Q: The target is DUF35 domain-containing protein, from candidate division MSBL1.
Target sequence: MEGIKCRGCGRLYVPPMMTCISCGSNEFDRVEFEGRGDIVTYTVIHVPPREYKNEAPYTVAIIELEEGAKVTGRVKGDPEKLAIGKSVKLLSEGKYYLFKLITN
Starting nanobody sequence: DVQLVESGGGLVQPGGSLRLSCAYSGSVSGIYNEDWYRQAPGKERELVAGILRYKYTGADSTNYADSVKGRFTISRDSAKNTVYLQMNSLKPEDTAVYYCNAVQIIRRRQYIYWGQGTQVTVSS

The two are predicted to dock like this:
């Protein structure tokens, strides 16, 4: 998973980020994130915006990555198995990040 | 809290070598980034070298500014909670205050720490 590190202070983000919130730098280096995190909050979309009408229902979540950056994405699978704090891993990147629950 | 203390700076002639140390103490679990920065008079602070730790693989990833590649080496001794910057083939343009920096991640929050700096002067 693509991440970025501020060249001014070392803070980590999921791109895009134009200006570091901590130190104001606009220079970043590319780093690789491991694509693992926990669900912070989620919502199941039953009545989607018109552009996504054929994709409902789907889950949109805020994921807190192991690197300490937050990202918005979808969580694949049965919504009844979702809960705040459950661990997920990245399946794909594209128009949106897609995650799945880590089974064990 | 993490405390960072740099040492090893000084005056050296062009072509000489120095090894900087950054000792970190306190609550040191969750340190993921350890970097060296420098700031010359009248210039912005710049990244010199860094180590990123990967949690699941346990591997380290190092990076260097183009101006120091092949001359400087960053290394870590986890048993001593210390990061080193070996500086070889020093040039007058390497004259700066060198700072160590760490990023700590606790409960997925990032905390950033800076040392006080150590002066490196490369002069004839």
């Amino acid at each position: 998973m693509e991440g970025i590190k501020c060249r001014g202070c070392g803070r980590l983000y999921v791109p895009p980020m134009m200006t570091c919130i901590s130190c104001g730098s606009n220079e970043f280096d590319r780093v690789e994130f491991e694509g693992r995190g926990d669900i912070v909050t989620y919502t199941v979309i039953h009545v989607p915006p018109r552009e996504y009408k054929n994709e409902a229902p789907y889950t949109v979540a805020i994921i807190e990555l192991e690197e300490g950056a937050k990202v918005t994405g979808r969580v694949k699978g049965d919504p009844e198995k979702l809960a705040i704090g459950k661990s997920v891993k990245l399946l794909s990147e594209g128009k949106y990040y897609l995650f799945k629950l880590i089974t064990n | 809290d993490v405390q960072l203390v740099e040492s090893g700076g000084g005056l050296v002639q062009p072509g000489g070598s120095l090894r900087l140390s950054c000792a970190y103490s306190g609550s040191v679990s969750g340190i993921y980034n350890e970097d060296w920065y420098r700031q010359a008079p009248g210039k912005e602070r710049e990244l010199v070298a860094g180590i990123l730790r990967y949690k699941y693989t346990g591997a380290d990833s190092t990076n260097y500014a183009d101006s120091v590649k092949g001359r400087f080496t960053i290394s870590r001794d986890s048993a001593k909670n210390t990061v080193y910057l070996q500086m070889n083939s020093l040039k007058p343009e390497d004259t700066a205050v060198y700072y160590c920096n760490a990023v700590q991640i606790i409960r997925r929050r990032q905390y950033i720490y800076w040392g006080q700096g150590t002066q490196v002067t490369v002069s004839s």
Every structure and every binding outcome discussed here is computed, drawn from a structure prediction model's scoring of the interface; none is measured. Numbering is sequential along each chain. Start with Q110Y, made on the starting design, which is the first running best. Gln110 sits in the binder's third variable loop, CDR3, where it packs against target Arg11 and Leu12 and its side chain hydrogen-bonds to the backbone of Leu12. What does tyrosine do there?

A: Computed binding goes down sharply, so the starting design remains the running best. The model settles on no reliable placement for Tyr110, so no new contacts can be read. A likely reason is size: a bulky aromatic ring replaces a slim, polar side chain.

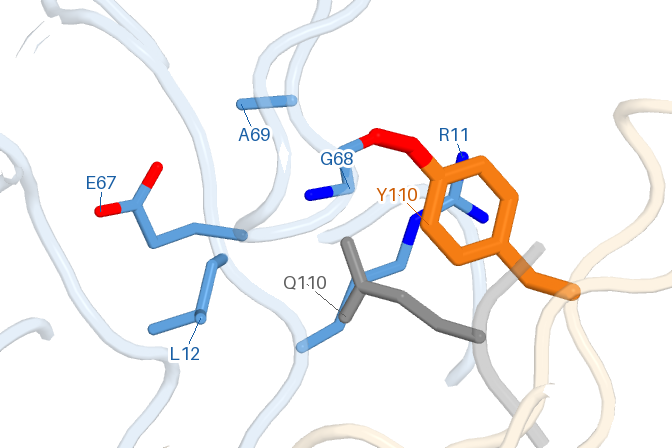
Close-up of Q110Y, with the old side chain in gray, the new one in orange and target residues including Arg11, Leu12 and Glu67 in blue. The close-ups each come from a single predicted structure, whose polar contacts are dashed; a bond that most other predictions lack is treated as absent in the text.

Q: Take the same position with a different ring, Q110W. The glutamine being replaced has the same contacts with target Arg11 and Leu12. How does tryptophan compare?

A: This mutant is expected to be a much weaker binder than the running best, which stays in place. Trp110 also lacks a dependable modelled position. Tryptophan is larger still, so the size explanation fits here too.

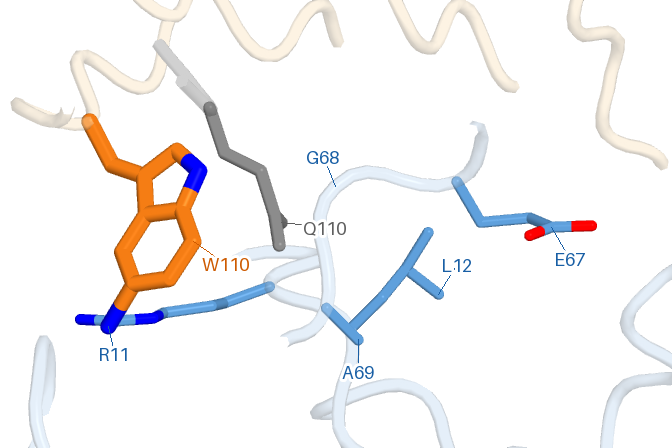
Close-up of Q110W beside target residues including Arg11, Leu12 and Gly68.

Q: Next is I112R, near the end of CDR3. Ile112 is a greasy, branched residue that packs on target Cys9 and Arg11. What happens with arginine?

A: Predicted binding is reduced, and the swap is not kept. The new side chain's position is too uncertain to list contacts. Arginine brings a positive charge close to target Arg11, which is also positive, and repulsion between them may contribute.

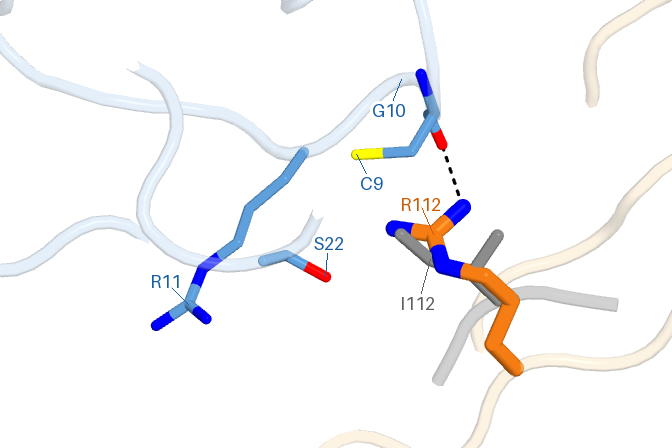
Close-up of I112R, with target residues including Cys9, Gly10 and Arg11.

Q: Now a double mutant, Y54F + V103I. Tyr54, in the second variable loop (CDR2), packs on target Glu32 and Glu34, and its side chain hydrogen-bonds to the backbone of Glu32. Val103, in CDR3, packs on target Gly10. What is the combined effect?

A: Predicted binding is essentially unchanged, so the pair is not carried forward. Phe54 loses the hydrogen bond but packs on target Glu32, Phe33 and Glu34, while Ile103 reaches Leu12 as well as Gly10. Elsewhere, binder Lys55 loses its salt bridge with target Glu66, and binder Asn33 gains a hydrogen bond to target Lys5. Gains and losses may roughly cancel, but the pair can't show what either swap does alone.

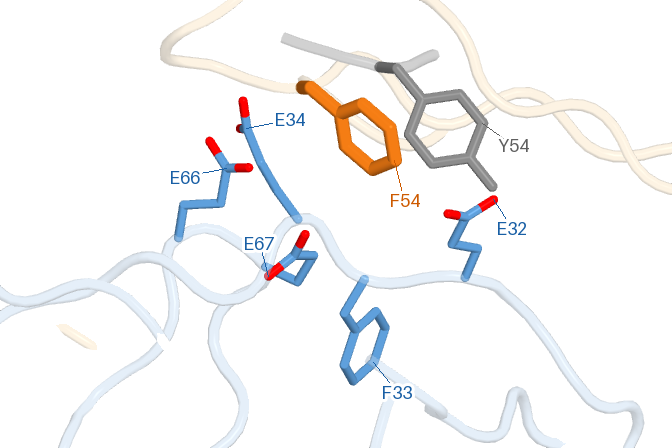
Close-up of Y54F from the double mutant, with target residues including Glu32, Phe33 and Glu34.

Q: V103Q changes Val103 by itself, the residue packed on target Gly10. Does a polar side chain work there?

A: The mutant is predicted to bind worse than the running best, which is retained. Gln103 has no clear modelled pose. Glutamine is polar where valine offered a nonpolar surface, and that mismatch is a plausible cause; isoleucine, tried here within the previous pair, kept the nonpolar character.

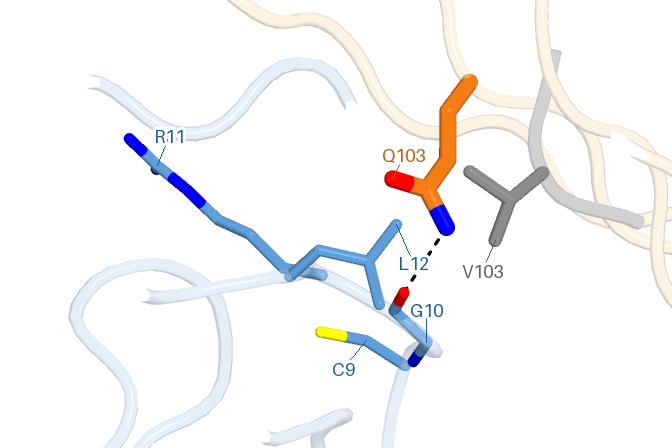
Close-up of V103Q, with target residues including Gly10, Arg11 and Leu12.

Q: Back to Ile112, which packs on target Cys9 and Arg11. I112M keeps the residue uncharged and nonpolar. Is that enough?

A: It is not: the swap is expected to reduce affinity, and the running best is unchanged. The model is unsure where Met112 goes. Charge can't be the explanation this time. Methionine, like arginine, is longer and more flexible than isoleucine, so the compact, branched shape may matter.

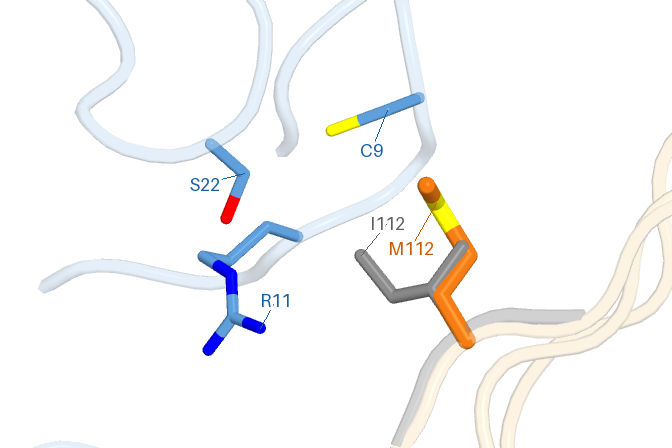
Close-up of I112M, with the mutant laid onto the earlier design's pose near target Cys9 and Arg11.

Q: Q110F puts a purely nonpolar ring where Gln110 packs on target Arg11 and Leu12 and bonds to the backbone of Leu12. What is the prediction?

A: Computed binding drops by a large margin, and the glutamine stays. As with the other rings, no pose for Phe110 is trustworthy. Phenylalanine is bulky and also can't make a side-chain hydrogen bond like glutamine's, so both features may count against it.

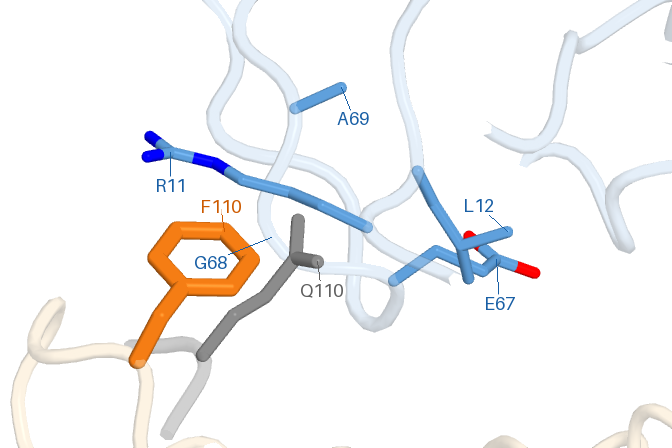
Close-up of Q110F, with target residues including Arg11, Leu12 and Ala69.

Q: D35L + K55R comes as a pair. Asp35, in the first variable loop (CDR1), forms a salt bridge with target Lys5. Lys55, in CDR2, forms one with target Glu66, and its backbone hydrogen-bonds to Glu34. How does the mutant fare?

A: Predicted binding is reduced, so neither swap is kept. Neither new side chain is placed with confidence. Leucine has no charge to pair with target Lys5, whereas arginine keeps the positive charge of lysine. That makes D35L the easier one to suspect, but the pair doesn't isolate it.

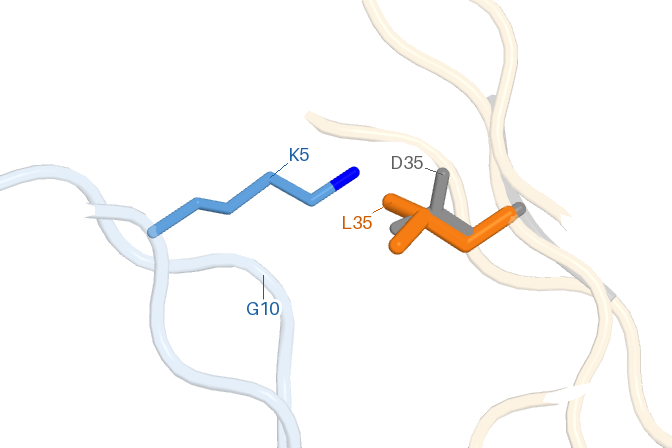
Close-up of D35L from the double mutant, laid onto the earlier design's pose near target Lys5 and Gly10.

Q: I105Q is another CDR3 swap. Ile105 packs on target Glu67. What follows from making it polar?

A: The mutant is predicted to bind far worse, and the running best stands. There is no clear pose for Gln105 to interpret. Swapping a nonpolar side chain for a polar one is the obvious difference, and may be the reason.

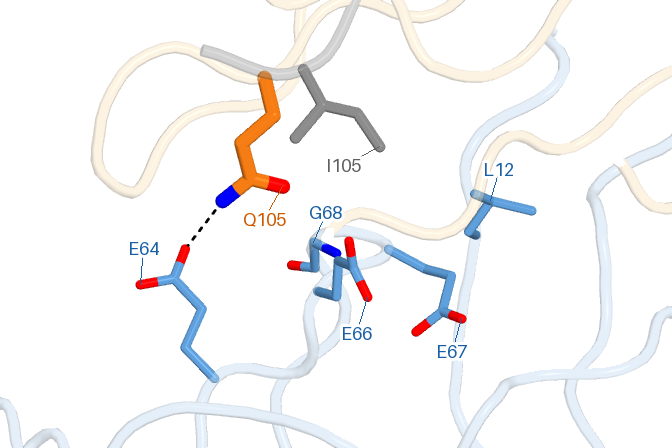
Close-up of I105Q, with target residues including Leu12, Glu66 and Glu67.

Q: T57S is a small change in CDR2, removing one methyl group. Thr57 has only marginal contact with target Glu34. Does it matter?

A: Computed binding goes up by a large margin, and T57S becomes the running best. Ser57 now hydrogen-bonds to target Glu34 through both its backbone and its side chain. Elsewhere, binder Tyr32 gains a hydrogen bond to target Glu67 and binder Asn33 gains one to target Lys5, while binder Asn101 loses its bond to the backbone of Cys9. Serine's smaller size may allow a closer approach to Glu34.

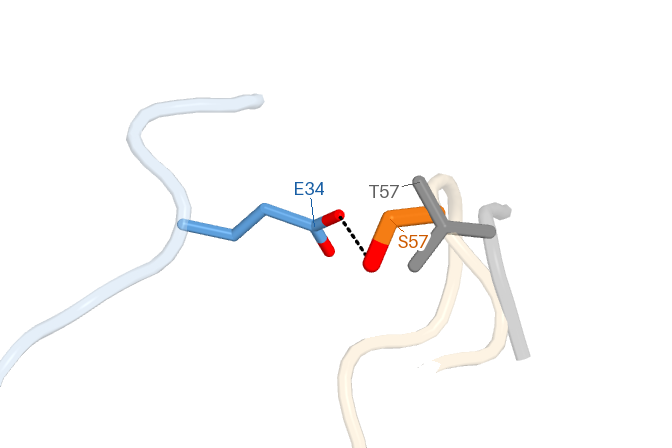
Close-up of T57S at target Glu34, with the old binder laid onto the new pose.

Q: On that new running best, Y32E changes CDR1. Tyr32 packs on target Leu12 and Glu67, and hydrogen-bonds to Glu67. What does glutamate do?

A: It is expected to make a much weaker binder, so Tyr32 stays. Glu32 has no well-defined predicted position. The swap removes an aromatic ring and adds a negative charge near target Glu67, which is negative too, so repulsion is a reasonable suspect.

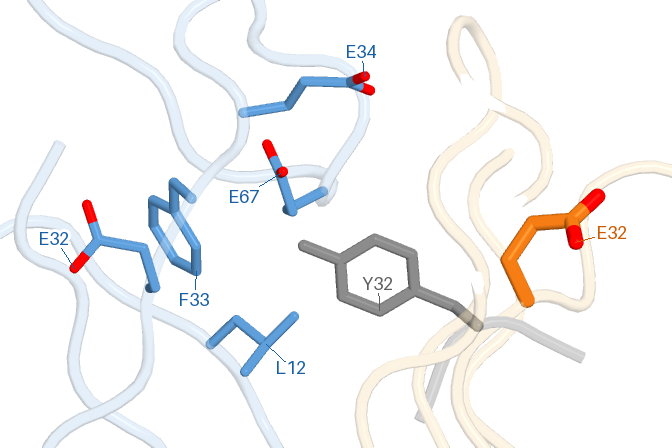
Close-up of Y32E, with target residues including Leu12, Glu34 and Glu67.

Q: Q110F returns, now in the T57S background. Here the Gln110 side chain hydrogen-bonds to the backbone of target Leu12 and Glu67, and packs on Leu12. Does the new background change the answer?

A: It does not. Predicted binding is again strongly reduced, the running best is kept, and Phe110 still has no settled pose. Glutamine has more polar contacts to lose here, and phenylalanine's side chain can't replace them.

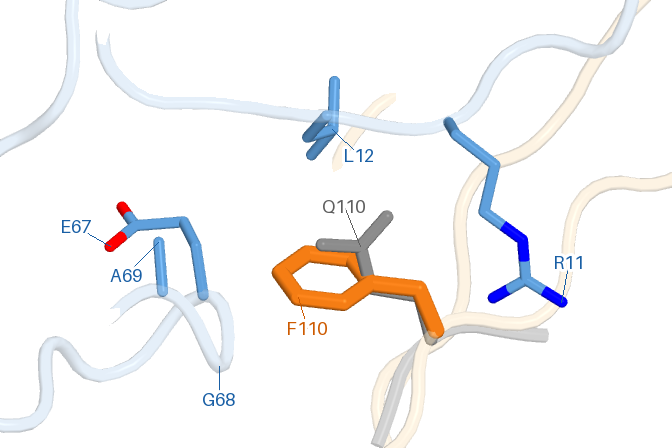
Close-up of Q110F in the later background, laid onto the earlier design's pose near target Leu12 and Glu67.

Q: Y54F + Y56L changes two CDR2 tyrosines. Tyr54 packs on target Glu32 and Glu34 and bonds to the backbone of Glu32. Tyr56 packs on Glu34, Arg36 and Glu66, its side chain hydrogen-bonds to Glu66, and its backbone bonds to Glu34. What happens?

A: The double mutant is predicted to bind much worse, and neither swap is kept. Phe54 packs only on target Glu32. Leu56 keeps the backbone bond and the packing on Glu34, but loses contact with Arg36 and Glu66. Leucine has neither ring nor hydroxyl, which may explain that loss, though the pair leaves the blame unassigned.

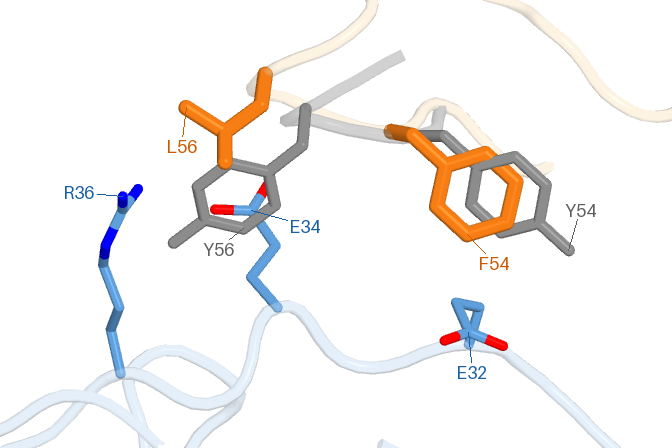
Close-up of Y54F + Y56L at target Glu32, Glu34 and Arg36, with the old binder laid onto the new pose.

Q: Another pair, Y54L + R108K. Tyr54 has the same contacts with target Glu32 and Glu34. Arg108, in CDR3, forms salt bridges with Asp38, Glu64 and Glu66, packs on both glutamates, and its side chain bonds to the backbone of Glu64. What is the result?

A: Predicted binding is improved, and both swaps join T57S in the running best. Leu54 still packs on target Glu32 and Glu34. Lys108 keeps the salt bridge with Asp38 and packs on Asp38, Glu64, Leu65 and Glu66. Lysine preserves the positive charge this acidic area suits, but the listed contacts don't explain a gain, nor which swap brings it.

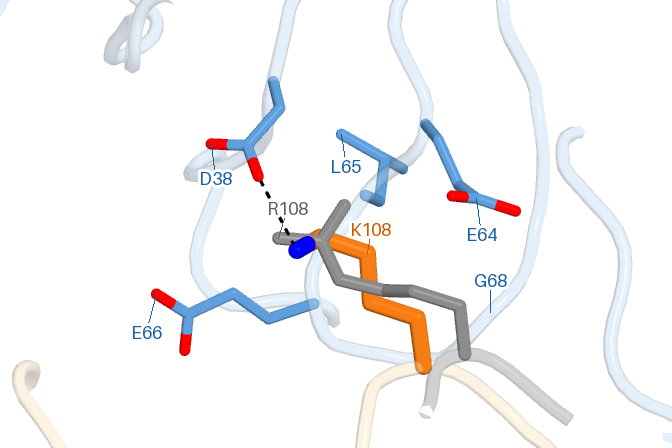
Close-up of R108K from the double mutant, with target residues including Asp38, Glu64 and Glu66.

Q: N33S is next, in CDR1. Asn33 hydrogen-bonds to target Lys5. Can the smaller serine do the job?

A: This mutant is predicted to bind better, so N33S is carried forward. Ser33 keeps the hydrogen bond to target Lys5. Binder Lys55 regains its salt bridge with target Glu66, while Leu54 no longer packs on Glu32. Serine is smaller yet still polar, which may suit the site, although the direct contact is much the same as before.

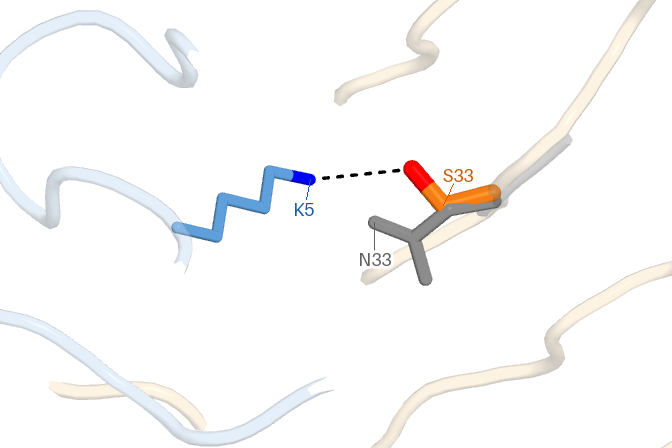
Close-up of N33S at target Lys5.

Q: I105V trims Ile105, the CDR3 residue packed on target Glu67, while keeping it nonpolar. What is the effect?

A: Computed binding falls steeply, and isoleucine stays. Val105 still packs on target Glu67, and binder Lys108 even gains a salt bridge with Glu66, though Gln110 stops packing on Arg11. Valine is shorter, so it may fill the site less well, but the contacts don't account for so large a drop.

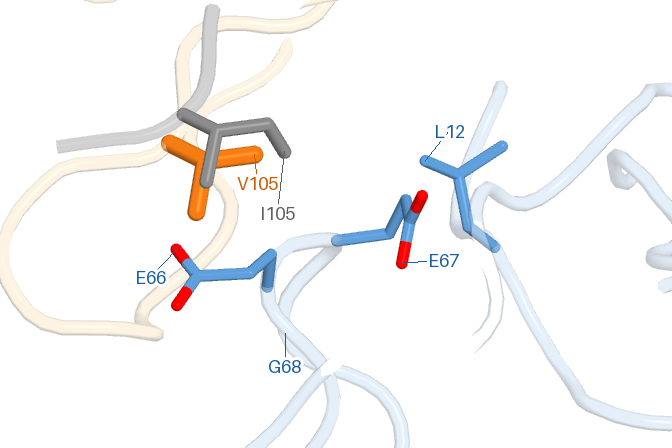
Close-up of I105V, with target residues including Leu12, Glu66 and Glu67.

Q: Which design is best overall?

A: It is the one carrying T57S, Y54L, R108K and N33S, and it is predicted to bind far better than the starting design.
Best design sequence: DVQLVESGGGLVQPGGSLRLSCAYSGSVSGIYSEDWYRQAPGKERELVAGILRLKYSGADSTNYADSVKGRFTISRDSAKNTVYLQMNSLKPEDTAVYYCNAVQIIRKRQYIYWGQGTQVTVSS

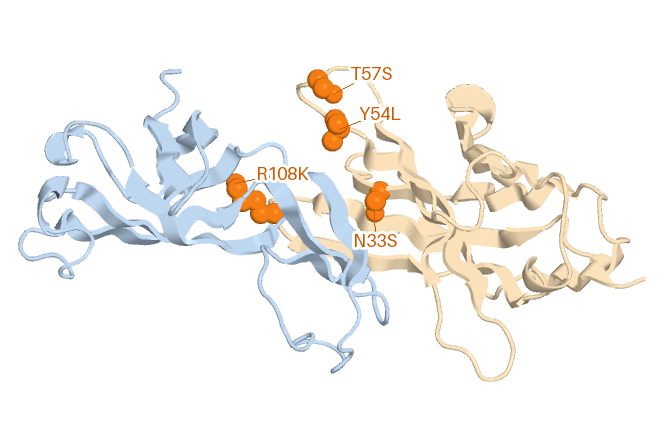
The whole complex, with the target in pale blue, the binder in pale orange and the side chains that differ from the start as orange spheres.

Q: What does this target want from a binder?

A: In CDR3, the predictions favor Gln110, whose side chain hydrogen-bonds to the target's backbone; every aromatic tried there is much worse. They favor isoleucine at 105 and 112: a polar or shorter residue fails at 105, and a long, flexible one at 112. Position 103 favors a nonpolar residue over glutamine.

The target's acidic surface, including Asp38, Glu64 and Glu66, suits a positive residue at 108. Lysine is in the best design, but its benefit was never separated from that of Y54L. Near Glu67, tyrosine at 32 is favored and a negative charge is best avoided.

Small polar residues do well at 33, facing Lys5, and at 57, facing Glu34; serine is favored at both. Asp35 pairs with Lys5 and Tyr56 contacts Glu34, Arg36 and Glu66, so keeping both looks prudent, though each was changed only alongside another residue. Position 54 accepts leucine in the best design, but its own contribution remains open.